Side-chain choices in a minibinder against interferon-induced very large GTPase 1

The target was the VLIG-type G domain of human interferon-induced very large GTPase 1: DKRLFVLSILGLQSSGKSTVLNALFGLQFTVSAGKCTQGAYMQLLKVEETFTEELGFDFVLAVDTEGLRAPEHSNKSKDRDNELVTFVIGLANLTLINIFGENPSEMQDILQIVVQAFLRMKQVKIFPSCLFVHQNVGEATATDQTMDGRRRLEQKLDEMAAIAAEQEQCLDVTCFSDVIRFDVNTHVYYFAHLWDGNPPMAPPNPRYSHNVQQLKSRILMTATQESRGNIMKISDVKSRVQ

The starting design was a minibinder of 64 residues: SRKEMAKEYMEDFEKGINSEEKRKEVEKEFKEKYGLDYKFDSAEEFQNYVKFSIQIYKPYLKSQ

Backbone model:
């Protein structure tokens, strides 16, 4: 029975999720045919055999949600997003939160749902990991990863954690770092624009490629740490998604 | 055509993946043609960029 690291990505429709997944995994993994179940598209990525001993797992399950909808007016859509987010976070060892642009205001309702899902996982002693990825930010932000944007995200997540803690009557939670392991300096990534011109006439932005390599390294480090402690088997994941 | 241009980019990058001369040429092109002031930190970073670029161009080989 093979060892499995589960990676998911959450984000609004058209937020660049597929581009990031393709960039992360297109060169180092053999991809099997995907399956769609419970609103999530799943692909099994085989780790090349030369790396399985070092990494501590044999496969990556990449879970890409059907894009979360921008909040419009339907409680039905919000209930669906809540169910999908909770399922994906509960399934995954690591969840990437994909945000378009430098400011998360367009995702406020989704971020609240995400924070509440992580708090629920803490209450049942499941400790998944989380990284935030901002797409299409300005060149200076992508280079410097400025503290101003990071501070704003941290403050917002802390506020959401406090709201969730009050609703769940969790006295030991006052900030987002009490909900999950989180450091705004190491868990937040900012990606430049992929194209500065018109493909295929212009090359892709090398700063985007650099950002991808930084994120990839962090994902693999997280996966290696998870495989040493709590390794899941393919049979375990199969029963959870059926 | 767009397909031919993507193919030419891919072939040119593959030929030069191990070339420091090509790496410097690409850095110069970024600055002069696209206004992008970027220097690769290492030969490995350039090689990773080449591999990334080939992957990203694949969809354009299938378009009309």

The site centred on a proline-rich target loop, Leu194 to Asn205, and the following helix, which begins with Pro206 and Arg207. A second target patch included Asn22, Ala23, Gly26 and Leu27. The binder's third helix spanned both regions, while its first two helices and a loop met the proline-rich stretch. All structures and outcomes here were computed, so experiments might show different effects.

Taken on its own, the first substitution, Tyr34His in helix 2, appeared neutral for predicted binding. Histidine kept the tyrosine's contacts with target Ala202 and Pro203 but lost its hydrogen bond to the Met201 backbone, suggesting that this bond was dispensable. The starting design remained the current lead.

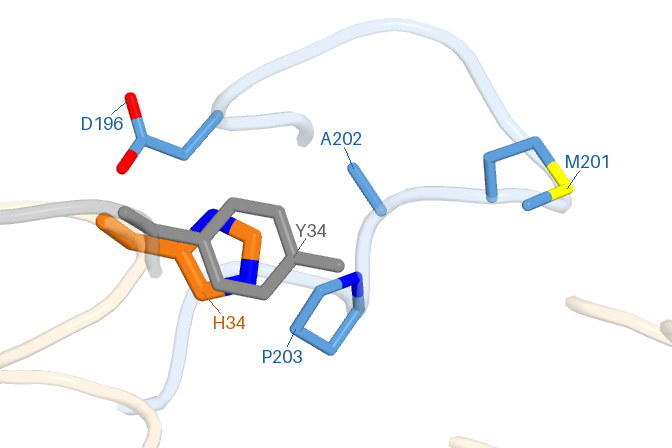
Tyr34His is shown with the old side chain gray, the new one orange, and target Asp196, Met201, Ala202 and Pro203 blue. The close-ups each come from a single predicted structure, whose polar contacts are dashed; some don't hold up in repeat predictions, and the text doesn't count them.

The predicted binding call for Arg2Lys/Pro59Gln was a gain. In helix 1, lysine lay against target Pro200 as arginine had. In helix 3, glutamine reached target Asn22, where proline had made no lasting contact. Replacing proline may also have steadied that helix, but neither substitution was tested alone. Both were carried forward in the new current lead.

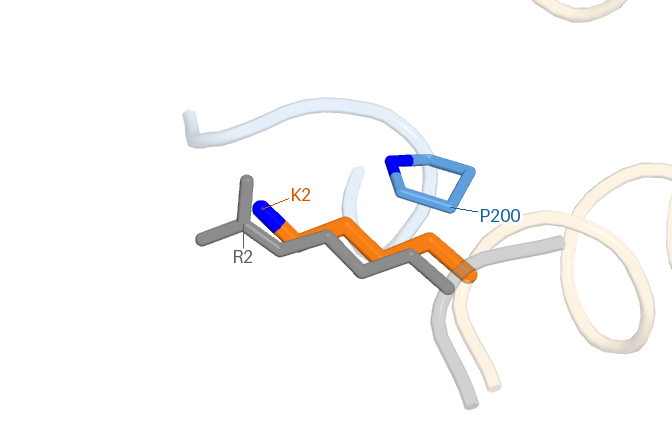
Arg2Lys is shown beside target Pro200.

For the Tyr38Arg variant, the interface was predicted to bind worse. Tyrosine in this binder loop had rested on target Pro206 and Arg207. Arginine kept the Pro206 contact and added salt bridges to target Glu139 and Asp196 and a hydrogen bond to Asn205, but brought its positive charge near Arg207. The new polar contacts apparently could not offset that repulsion and the missing ring, and Tyr38 stayed.

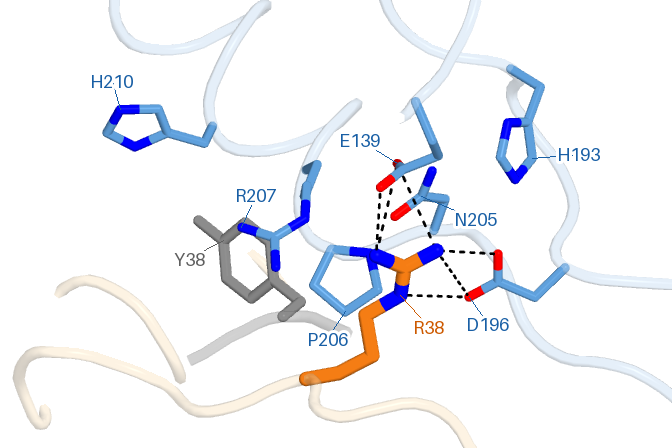
Tyr38Arg is shown among target residues including Glu139, Asp196, Asn205, Pro206 and Arg207.

Gln55Asn, in helix 3, left modelled binding about as it was. The shorter amide kept the hydrogen bond to the backbone of target Asn22 and shifted its packing from Gly26 to Leu27. The two amides seemed interchangeable, and the current lead was kept.

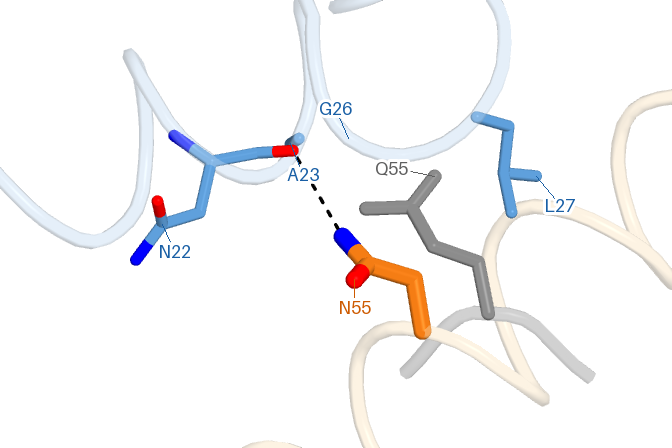
Gln55Asn is shown with target Asn22, Ala23, Gly26 and Leu27.

The computed verdict on Tyr57Trp, also in helix 3, was that it was inconsequential. Tyrosine had hydrogen-bonded to the backbone of target Pro200 and Ala202 and touched Pro200 and Pro204. Tryptophan made neither bond and lay on Pro203 and Pro204, so nonpolar contact may have been enough here. It was not adopted.

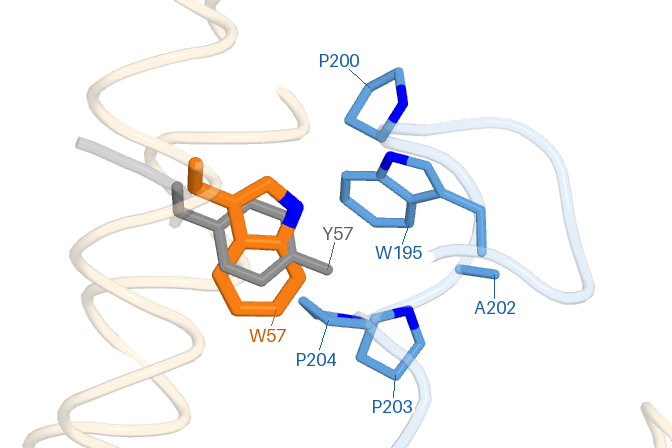
Tyr57Trp is shown with target Trp195, Pro200, Ala202, Pro203 and Pro204.

Taken on its own, Tyr49Thr appeared to disfavor predicted binding strongly. From helix 3, tyrosine had covered target Pro204 and Pro206 and hydrogen-bonded to the Pro204 backbone. Threonine reached only target Ser209, albeit with a hydrogen bond, and binder Phe30 and Tyr34 lost contact with target Pro203. Aromatic rings stack well on prolines, and losing this one probably loosened the surrounding fit. Tyr49 was retained.

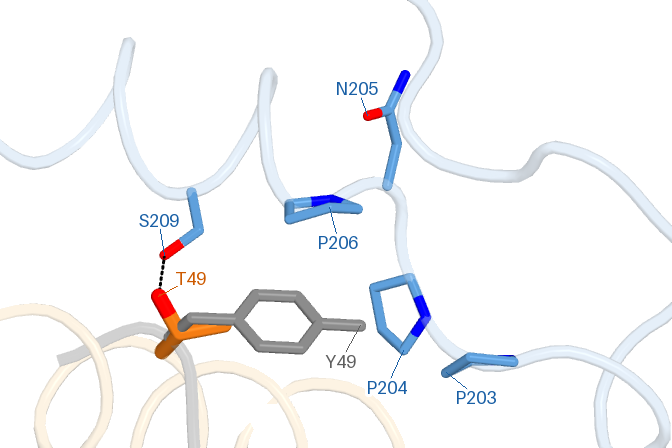
Tyr49Thr is shown with target Pro203, Pro204, Asn205, Pro206 and Ser209.

The binding call for Tyr38Gly was a predicted loss. Without a side chain, the position gave up target Pro206 and Arg207 and found no stable partner. Binder Lys39 picked up Pro206, apparently without making up the difference, and glycine may also have made the loop more flexible. The current lead stood.

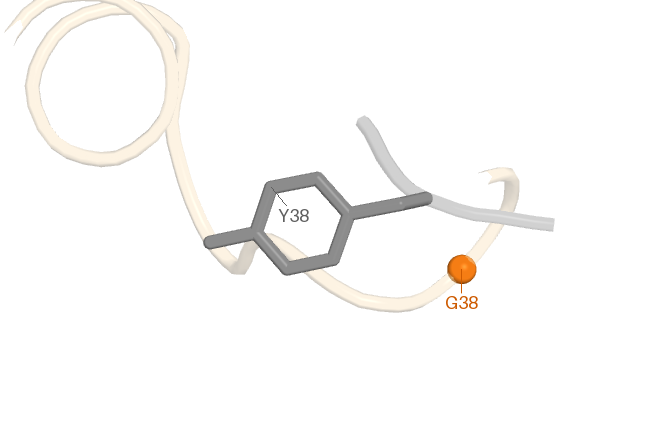
Tyr38Gly is shown with the old binder laid onto the new pose and no target residue near enough to draw.

The Tyr38Met variant was predicted to bind far worse and was set aside. Methionine touched target His210 in place of Pro206 and Arg207, while binder helix 2 lost contacts with target Ala202 and Pro203. Three unlike replacements had now fared poorly, suggesting a need for the flat ring that hydrophobicity alone did not meet.

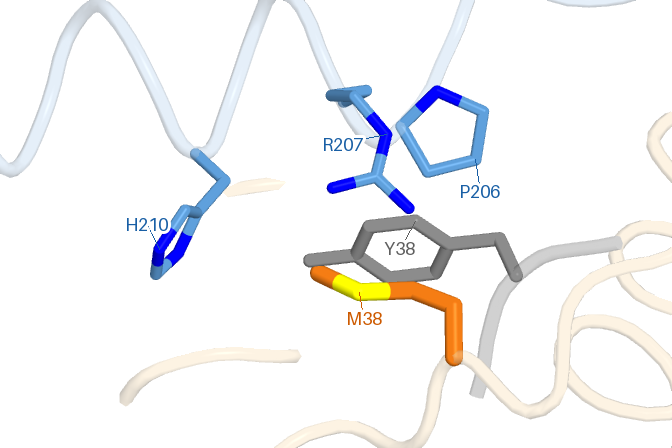
Tyr38Met is shown with target Pro206, Arg207 and His210.

Phe52His/Gln55Phe left predicted binding essentially unchanged. In helix 3, histidine kept the contacts with target Tyr208 and Ser209, added a hydrogen bond to Ser209, and exchanged Ala23, Leu194 and Pro204 for Leu27 and Val212. Binder Phe55 lost glutamine's backbone hydrogen bond but lay across target Asn22, Ala23 and Gly26. One substitution could have masked the other, and neither was kept.

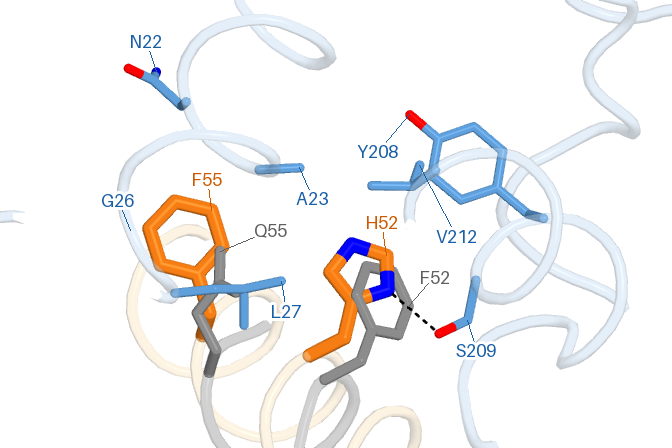
Phe52His/Gln55Phe is shown with target residues including Asn22, Gly26, Leu27, Tyr208 and Ser209.

For Phe30His, in helix 2, the computed verdict was beneficial. Histidine sat against target Pro203 and Pro206 just as phenylalanine had. Elsewhere, binder Phe13 left target Pro203 and binder Tyr57 lost its bond to the Ala202 backbone, so the contacts did not explain the gain. This variant became the current lead.

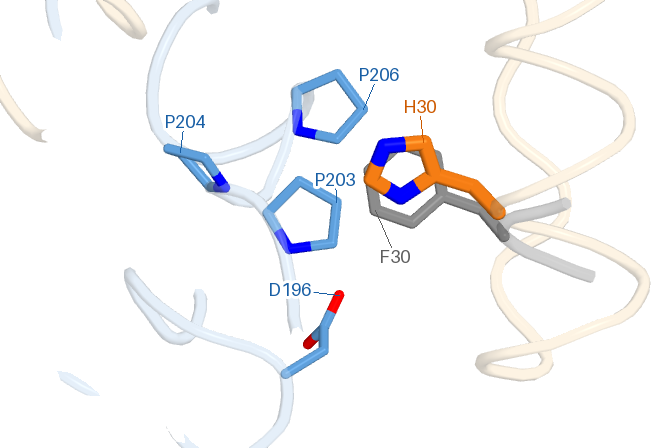
Phe30His is shown with target Asp196, Pro203, Pro204 and Pro206.

Taken on its own, Gln55Leu appeared to favor binding in the prediction. Leucine gave up the hydrogen bond to the backbone of target Asn22 and touched Leu27 as well as Gly26, while binder Gln59 formed hydrogen bonds to target Thr19 and Asn22. An aliphatic side chain plausibly suited this small nonpolar patch, leaving the polar contacts to its neighbor one turn along. Leu55 joined the current lead.

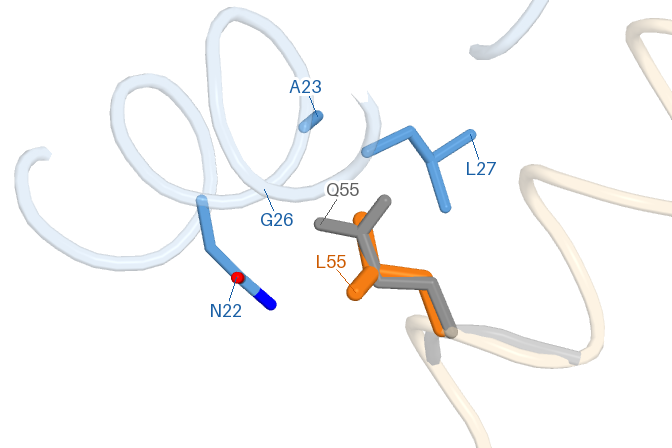
Gln55Leu is shown with target Asn22, Ala23, Gly26 and Leu27.

The predicted binding call for Leu36Asp, in the binder loop, was no change. Leucine had leaned on target Pro206 and Arg207, whereas aspartate formed a salt bridge with Arg207 but approached the negative charge of target Glu139. The attraction may have been cancelled by repulsion and lost packing, and Leu36 stayed.

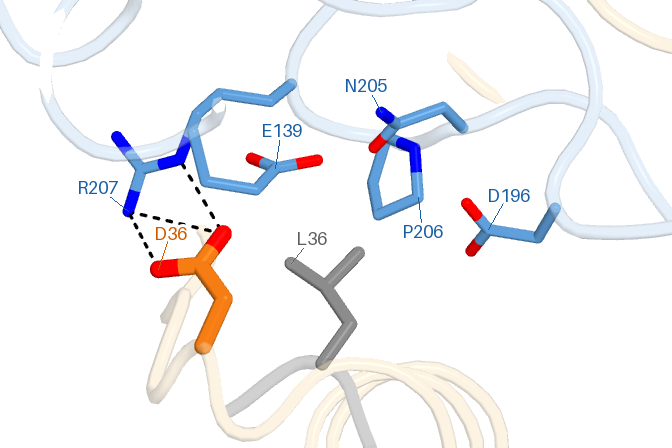
Leu36Asp is shown with target Glu139, Asp196, Asn205, Pro206 and Arg207.

For the Tyr9Gln/Tyr60Trp variant, the modelled interface bound about the same. In helix 1, glutamine only grazed target Pro200 and Met201, which tyrosine had packed against. In helix 3, tryptophan met the same target residues as its predecessor: Trp195, Pro199 and Pro200. The larger ring found no new partner, though the trial could not separate the two effects. Neither substitution was carried forward.

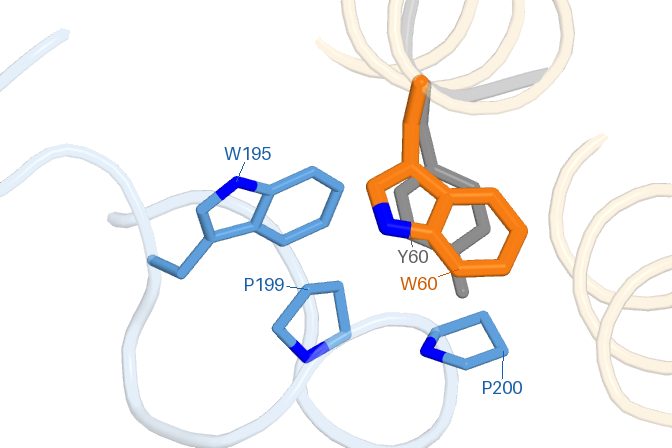
Tyr60Trp is shown with target Trp195, Pro199 and Pro200.

Tyr38Phe/Tyr60Trp left expected binding as it was. Phenylalanine preserved the contacts with target Pro206 and Arg207 and added His210, while binder Trp60 again kept tyrosine's partners. Despite the pairing, this supported the inference that position 38 depended on its ring more than its hydroxyl. The current lead was unchanged.

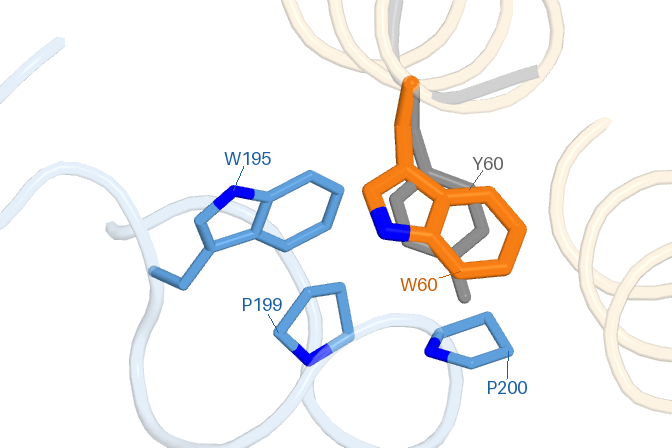
Tyr60Trp, from this pair, is shown beside target Trp195, Pro199 and Pro200.

Tyr57Val was judged inconsequential for predicted binding. Valine held on to target Trp195 and Pro204 but lost both the packing and the backbone hydrogen bond at Pro200. Position 57 therefore seemed not to need a ring, although tyrosine stayed in the current lead.

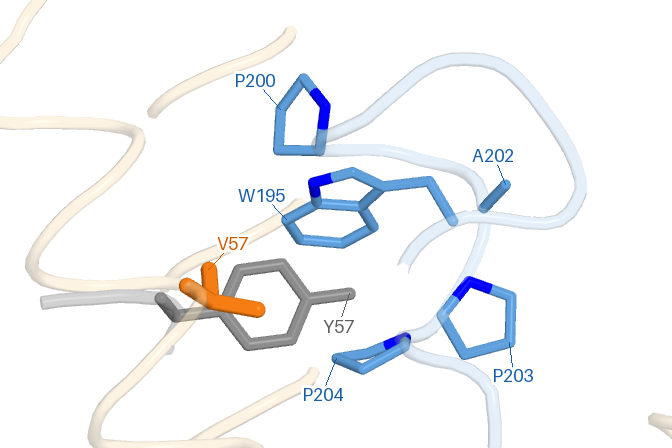
Tyr57Val is shown with target Trp195, Pro200, Ala202, Pro203 and Pro204.

Taken on its own, Leu55Asn appeared to disfavor modelled binding. Asparagine still touched target Gly26 and Leu27 and restored the hydrogen bond to the Asn22 backbone. That bond may not have repaid the cost of stripping water from an amide, which fitted the earlier tie between asparagine and glutamine. Leu55 was kept.

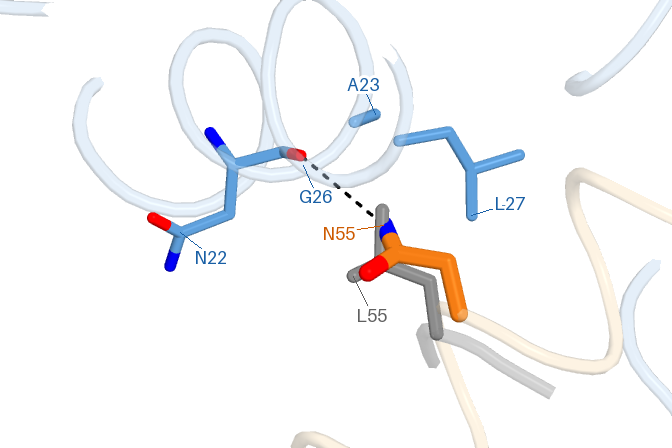
Leu55Asn is shown with target Asn22, Ala23, Gly26 and Leu27.

The computed binding call for Tyr57Ile was no change. Like valine, isoleucine kept target Trp195 and Pro204 and gave up Pro200. Every side chain tried here touched Pro204, which may have been the contact that mattered. The substitution was not adopted.

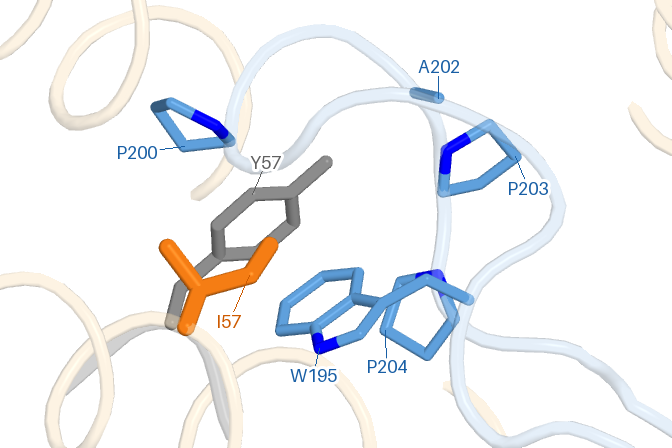
Tyr57Ile is shown with target Trp195, Pro200, Ala202, Pro203 and Pro204.

The best design overall carried Arg2Lys/Phe30His/Gln55Leu/Pro59Gln. It was predicted to bind far better than the start, with a confidently modelled interface, and had this sequence: SKKEMAKEYMEDFEKGINSEEKRKEVEKEHKEKYGLDYKFDSAEEFQNYVKFSILIYKQYLKSQ

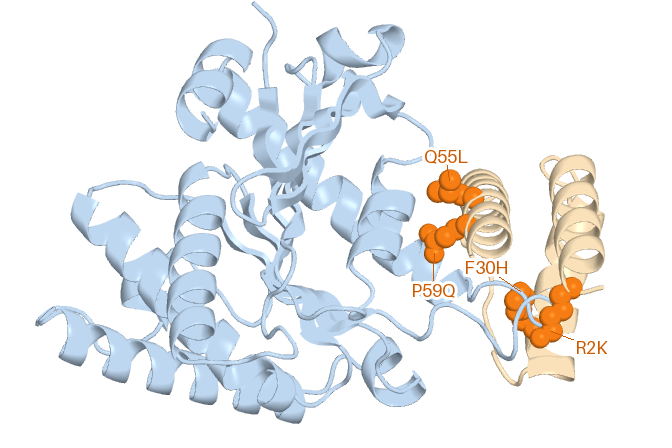
The whole final complex is shown with the target pale blue, the binder pale orange, and the side chains that differ from the start as orange spheres.

Against this target, the predictions favored aromatic rings on the stretch from Pro204 to Arg207: tyrosine at binder position 49, and tyrosine or probably phenylalanine at 38. They also favored histidine at 30, against target Pro203 and Pro206 and, in the final model, hydrogen-bonded to Asp196. Leucine was preferred at 55, beside target Gly26 and Leu27, and binder Lys2 and Gln59 were favored as a pair. Binder Phe52, Ile56 and Tyr60 supplied further nonpolar contact, and position 57 accepted either aromatic or branched hydrophobic side chains.

The predictions argued against threonine at binder position 49, against arginine, glycine and especially methionine at 38, and against returning an amide to 55. They gave no advantage to trading packing on the target's prolines for a salt bridge or a hydrogen bond.